# Recognition of a HicB-like antitoxin domain by a nanobody

The target is a bacterial protein containing a HicB-like antitoxin domain.

Target sequence: MRYFIALVHKDRDSAFGISFPDLPAVFSAADEEEDLTACAIEALRLWAEDEILPMPSSYDEISSRQDIRTQLAEGAFLTRVPFIEDTTRTVRANVTFDKGMLEAIDKAAKERGLTRSAFLASAARKDIEAA

Starting nanobody: EVQLVESGGRLVRTGGSLRLSCAASGYIPKFYYMGWFRQAPGKEREVVAAIFVRFGLTWYADSVKGRFTISRDNAKNTVYLQMNSLKPEDTAVYYCAREKGNTISGTREDRYDYWGQGTQVTVSS

Folding the sequences together gives this model.
């Protein structure tokens, strides 16, 4: 998993523009602040379908750039965007649960039409990407 | 129906300046890219500049950075390409294009669904 730094701009209509200092050709937007991370992740994922993502720069490297500092002074802000690189490879893992929790997991998976593994992967992704 | 109309292409001397316009009509999404592309004879079409119109965020190809400026006039639904310090290598048909309304990237040609007819720019020695 990699963390990309996003630079976020707010307009007067309360929408947010999203740019990536490490990916200057990639932009995104969100209507609400709570959607910023999801919209940023989607933009990175779509870019990565056809392109190799670079190694992300550190917060310190990005925040020290003069062009970035100018935009921060104008009210933009930086945020960290988690990116889980998807692969076609699966691996087996052994895990242990309390019996009652595992029964709850299996019930929730069934209600959603998912396998145990698919439900667990989806729930974990949601929690990781909400950080 | 979305339509894009380019104008302003002509013959200019090396070192000269030229401004292209792209007037858009039809549905305008809330978030979208506009791009300027060019195609020289016998070459593949390439992205020159892009703008995320709502926020005025711009990108330029290295070959034109510092010489070309993309800009917008939201009241007229028009995007411009100011081209300064023109070189013979800038000779091409220039196209404006608009992305369908996803907010991913302004440099990928396959993300642009609407294209103008093109305007010829010729830079003489």
């Amino acid at each position: 998993m990699r963390y990309f730094i996003a630079l976020v701009h707010k307009d007067r209509d309360s929408a947010f523009g999203i740019s990536f200092p490490d990916l200057p050709a990639v932009f995104s937007a969100a209507d609400e602040e709570e959607d910023l991370t999801a919209c940023a992740i989607e933009a990175l994922r779509l870019w990565a379908e056809d392109e190799i993502l670079p190694m992300p720069s550190s917060y310190d490297e990005i925040s020290s750039r003069q062009d970035i500092r100018t935009q921060l002074a104008e009210g933009a802000f930086l945020t960290r965007v988690p990116f889980i690189e998807d692969t076609t490879r699966t691996v087996r893992a052994n895990v242990t649960f309390d019996k009652g929790m595992l029964e709850a997991i299996d019930k929730a998976a069934k209600e959603r039409g998912l396998t145990r593994s698919a439900f667990l992967a989806s729930a974990a992704r949601k929690d990781i990407e909400a950080a | 129906e979305v339509q894009l109309v380019e104008s302003g292409g002509r013959l200019v001397r090396t070192g000269g300046s030229l401004r292209l316009s792209c007037a858009a009509s039809g549905y305008i999404p809330k978030f979208y890219y506009m791009g300027w592309f060019r195609q020289a004879p016998g070459k593949e079409r390439e992205v020159v500049a892009a703008i995320f119109v709502r926020f005025g965020l711009t990108w330029y190809a290295d070959s034109v950075k510092g010489r070309f400026t993309i800009s917008r006039d939201n009241a007229k639904n028009t995007v411009y390409l100011q081209m300064n310090s023109l070189k013979p290598e800038d000779t091409a048909v220039y196209y404006c294009a608009r992305e369908k309304g996803n907010t991913i990237s302004g440099t990928r040609e396959d993300r642009y669904d609407y294209w103008g007819q093109g305007t010829q720019v010729t830079v003489s020695s």

The site centres on two target strands, around G17 and F27, bordered by loops and a helix bearing L46 and W47. Acidic residues lie on both flanks. All structures and binding effects here, however plausible, are computed rather than measured.

Numbering is sequential along each chain, and residues belong to the binder unless assigned to the target. Each candidate is compared with the parent sequence, the best design so far.

## 1. R111Q

R111 in CDR3 forms a salt bridge with target E49. The takeaway for R111Q is that predicted binding deteriorates. Losing a positive charge beside an acidic helix may be responsible, but the variant cannot be placed reliably on the target.

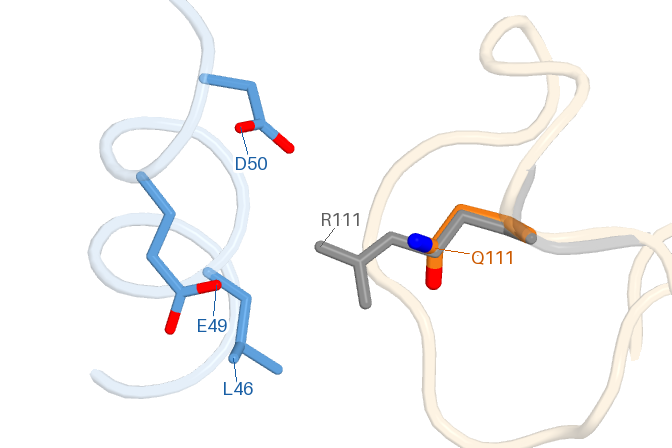
R111Q overlaid on the parent's pose near target L46, E49 and D50, with the old side chain gray, the new one orange and target residues blue. The close-ups each come from a single predicted structure, whose polar contacts are dashed; only those that persist from model to model count as bonds in the text.

## 2. S105V

S105 in CDR3 hydrogen-bonds to the backbone of target A25 and touches target W47. Modelled in the complex, the S105V variant appears a far stronger binder and becomes the parent sequence.

Valine rests against target L46 and W47, suggesting that this patch rewards nonpolar contact over a hydrogen bond. I104 leaves target L46, but W59 reaches target F27, and the N102 backbone bonds to target S28 and A29.

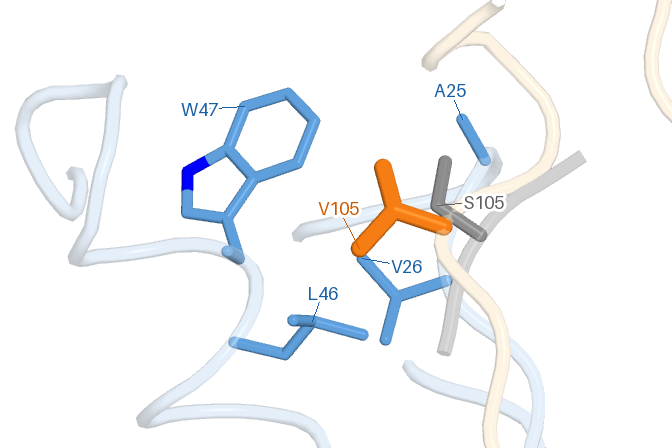
S105V with target A25, V26, L46 and W47.

## 3. R54W

R54 in CDR2 pairs with target D11 and D13. Through R54W, predicted affinity falls. Tryptophan hydrogen-bonds to target D11 and touches target S14, but both salt bridges vanish and neighbouring F55 loses contacts. This acidic pair probably prefers a cation.

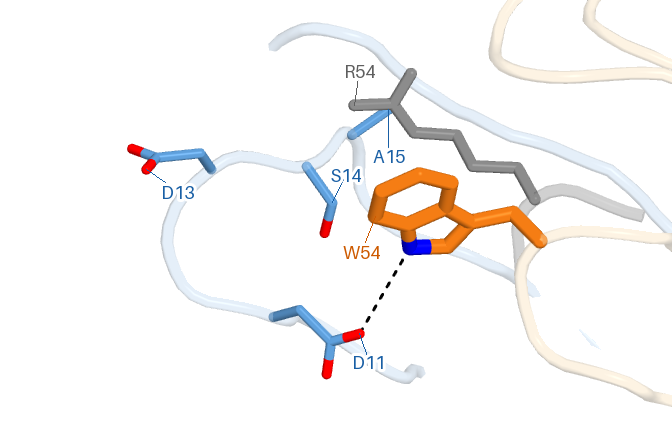
R54W with target D11, D13, S14 and A15.

## 4. G106V

G106 in CDR3 shares a backbone hydrogen bond with target A25. For G106V, the computed verdict is improved binding, and the mutation is carried forward.

Valine keeps the bond and adds contact with target A25 and F27, probably burying surface that glycine leaves open. The salt bridge from R111 to target E49 disappears, so that pairing seems dispensable here.

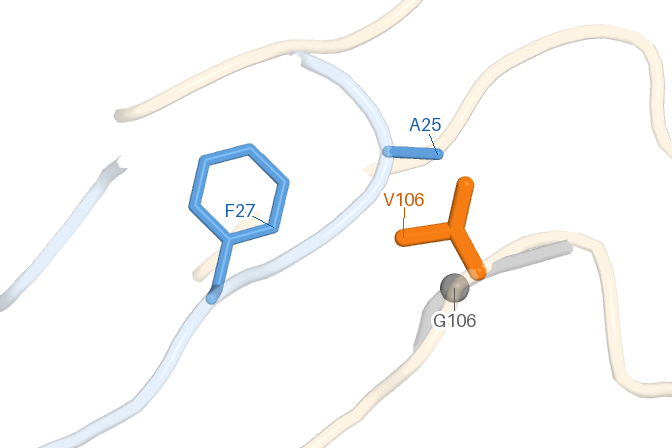
G106V with target A25 and F27.

## 5. F52W

F52 in CDR2 lies against target F27 and A29. With F52W, the nanobody is expected to bind less tightly. Tryptophan trades target A29 for G17, while F31, F55 and W59 lose contacts, suggesting that the larger ring unsettles its neighbours.

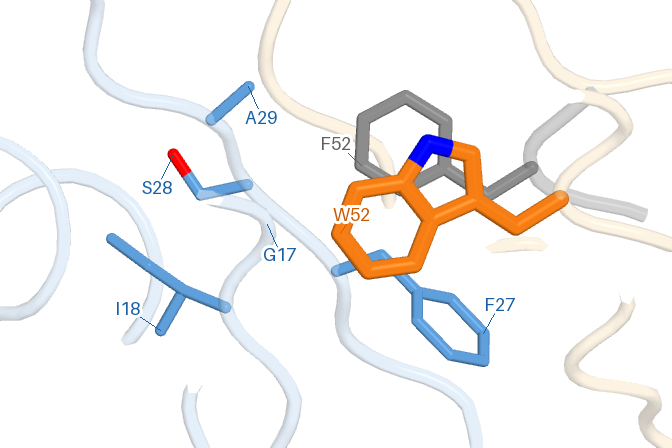
F52W with target G17, F27 and A29.

## 6. F55L

F55 in CDR2 spans target H9, D11, A15, F16 and G17. The upshot of F55L is weaker predicted binding. Leucine retains only target D11, apparently unable to cover the strands as a flat ring does.

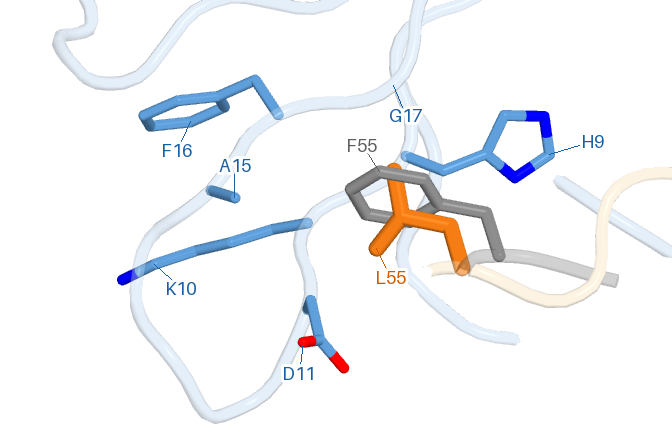
F55L with target H9, D11 and A15 through G17.

## 7. F52M

The parent's F52 still contacts target F27 and A29. The modelled F52M variant seems no different as a binder, so phenylalanine stays. Methionine touches target G17 and A29, and its flexible, nonpolar chain plausibly fills a similar space.

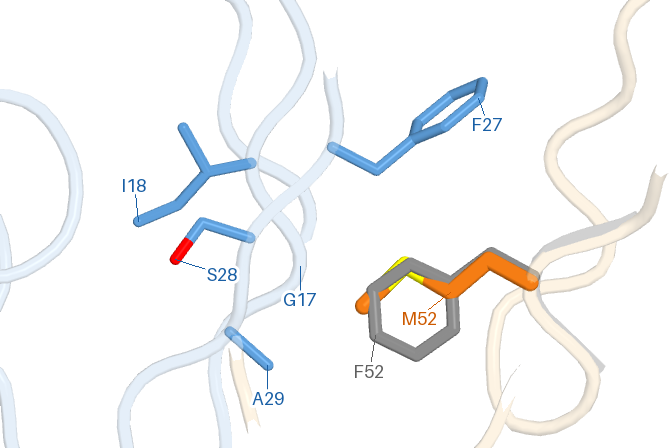
F52M with target G17, F27 and A29.

## 8. F52V

F52V replaces the same ring, over target F27 and A29, with a short branched side chain, and computed affinity drops. Valine reaches only target F27 and is probably too small, a deficit not offset by T103 meeting target L46.

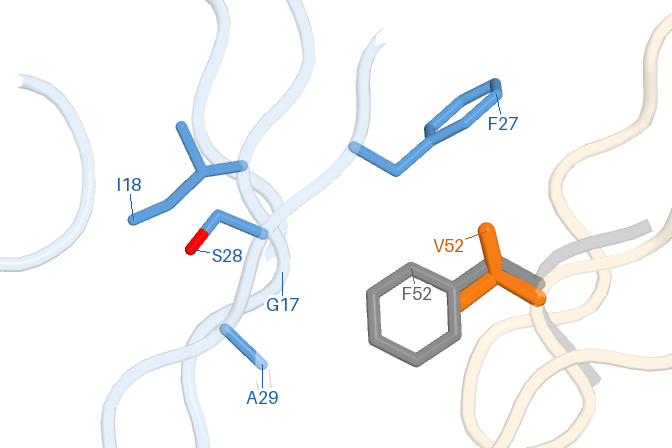
F52V with target G17, F27 and A29.

## 9. F52N

F52N puts a polar amide where the ring meets target F27 and A29. The prediction is greatly weakened binding. Asparagine makes no lasting contact, and F31 and F55 lose some of theirs, although Y33 gains a bond to the backbone of target S28. A small polar group seems ill suited to this hydrophobic surface.

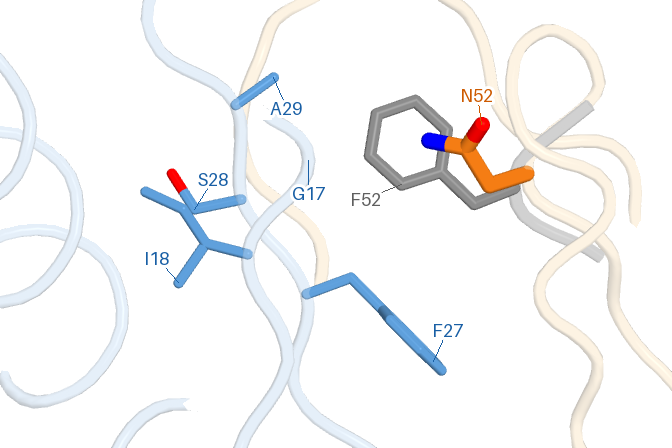
F52N with target G17, F27 and A29.

## 10. K100D

K100 in CDR3 has no stable contact with the target. With K100D, tighter binding is expected, and the mutation joins the parent sequence.

Aspartate makes no stable contact either. R108 gains a hydrogen bond to the backbone of target W47 and loses a salt bridge to target E49. An indirect effect on loop shape is possible, but the contacts do not establish a cause.

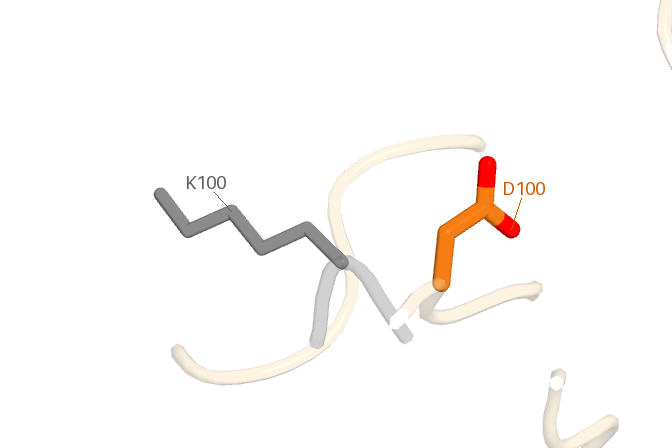
K100D, with no target residue near enough to draw.

## 11. N102V

N102 in CDR3 hydrogen-bonds through its backbone to target S28 and A29. The takeaway for N102V is that predicted binding holds steady, and asparagine remains. Valine keeps the bond to target A29 and nestles against it, perhaps compensating for the lost bond to target S28.

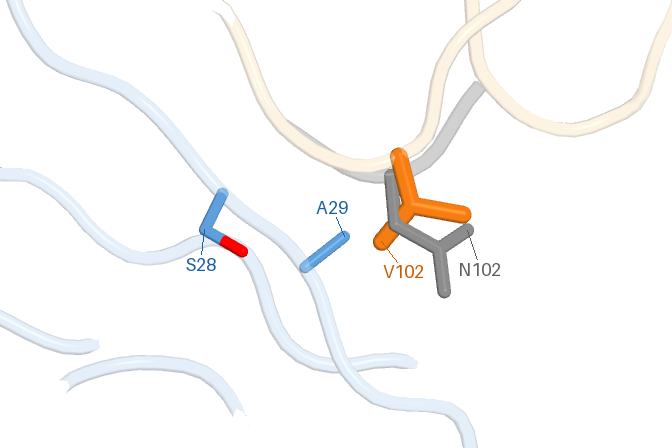
N102V with target S28 and A29.

## 12. T58R

T58 in CDR2 only grazes target F27. In the modelled complex, T58R appears to bind about equally well and is not adopted. Arginine is just as peripheral, which likely explains the indifference.

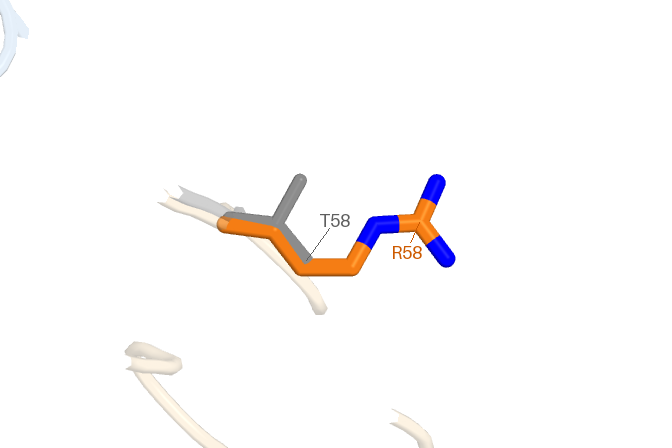
T58R, with no target residue near enough to draw.

## 13. W59F

W59 in CDR2 covers target P24, A25 and F27. Through W59F, computed affinity stays level, leaving the parent sequence in place. Phenylalanine covers the same residues, so the smaller ring apparently suffices.

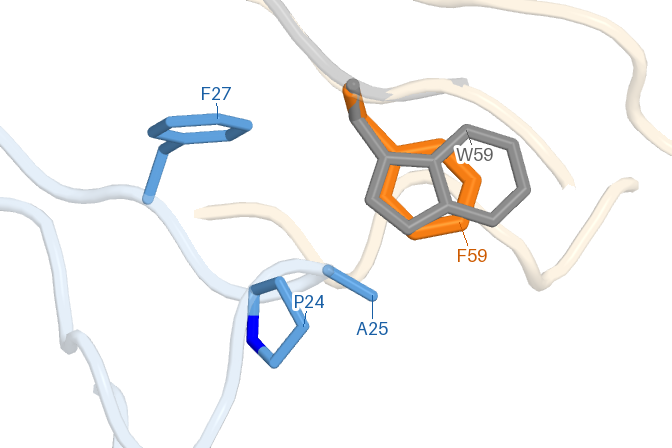
W59F with target P24, A25 and F27.

## 14. T103L

T103 in CDR3 hydrogen-bonds to target S28 and touches target A43. For T103L, the computed verdict is essentially unchanged binding, and threonine is kept. Leucine contacts target S28, E42, A43 and L46, and this broader packing may balance the lost hydrogen bond.

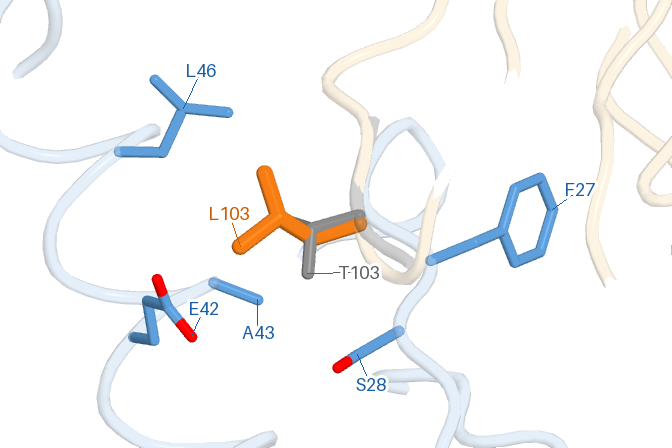
T103L with target S28, E42, A43 and L46.

## 15. R108K

R108 in CDR3 forms a salt bridge with target D50 and bonds to the backbone of target L46 and W47. With R108K, binding is expected to be about as tight, and arginine stays. Lysine loses those hydrogen bonds but preserves the bridge, suggesting that charge matters most.

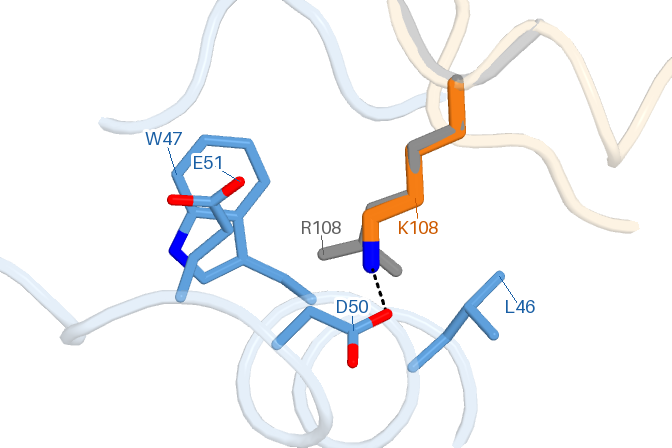
R108K with target L46, W47, D50 and E51.

## 16. Y33W

Y33 in CDR1 leans on target F27. The upshot of Y33W is poorer predicted binding. Tryptophan maintains that contact, but F52 loses target G17 and F27, and R108 its bond to target W47. Although N102 gains contacts, the added bulk probably disturbs the aromatic cluster.

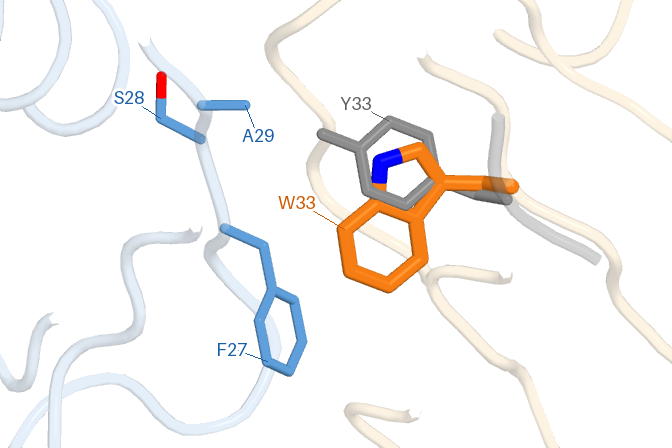
Y33W with target F27, S28 and A29.

## 17. I104Q

I104 in CDR3 both touches target F27 and shares a backbone hydrogen bond with it. The modelled I104Q variant seems a comparable binder and is not retained. Glutamine gives up the packing but keeps the backbone bond, which is probably the more important interaction.

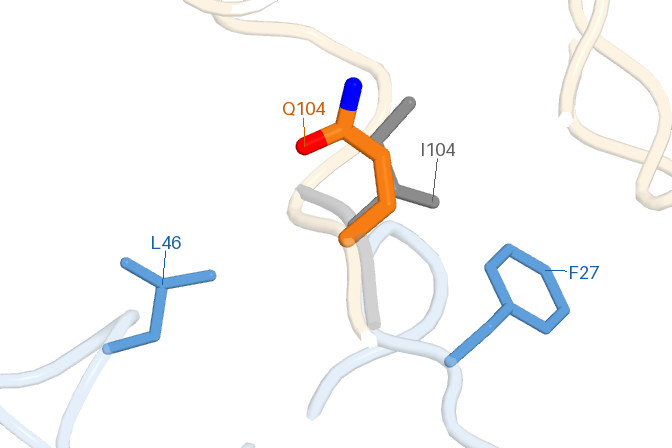
I104Q with target F27 and L46.

## What the target wants from a binder

The best design carries S105V, G106V and K100D. It has a confidently modelled interface and is predicted to bind far better than the start.

Final sequence: EVQLVESGGRLVRTGGSLRLSCAASGYIPKFYYMGWFRQAPGKEREVVAAIFVRFGLTWYADSVKGRFTISRDNAKNTVYLQMNSLKPEDTAVYYCAREDGNTIVVTREDRYDYWGQGTQVTVSS

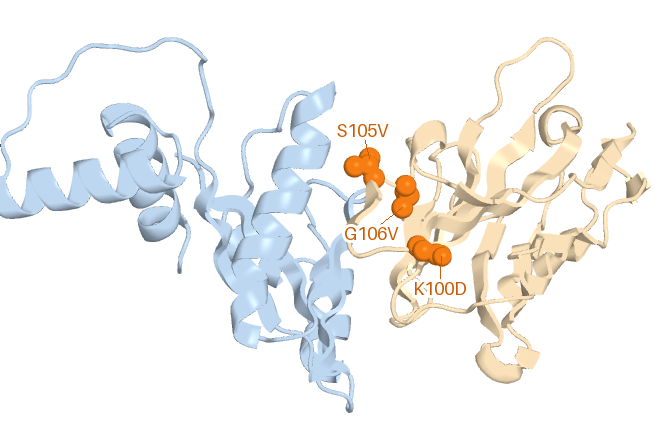
The final complex, with the target pale blue, the binder pale orange and the mutated side chains as orange spheres.

The predictions favor a CDR3 whose backbone pairs with target A29, F27 and A25 through positions 102, 104 and 106. Compact nonpolar side chains reinforce it, with valine at 105 against target L46 and W47, and at 106 against target A25 and F27. Aspartate is preferred to lysine at 100, for unclear reasons.

Over the strands, they favor hydrophobic groups of matched size: tyrosine at 33, phenylalanine or methionine at 52, phenylalanine at 55, and tryptophan or phenylalanine at 59. On the acidic flanks they favor keeping cations, with arginine at 54 and, less certainly, 111, and arginine or lysine at 108. Positions 58 and 102 to 104 tolerate the mutations tried.

The predictions argue against tryptophan at 33, 52 or 54, leucine at 55, and a small side chain at 52, especially a polar one.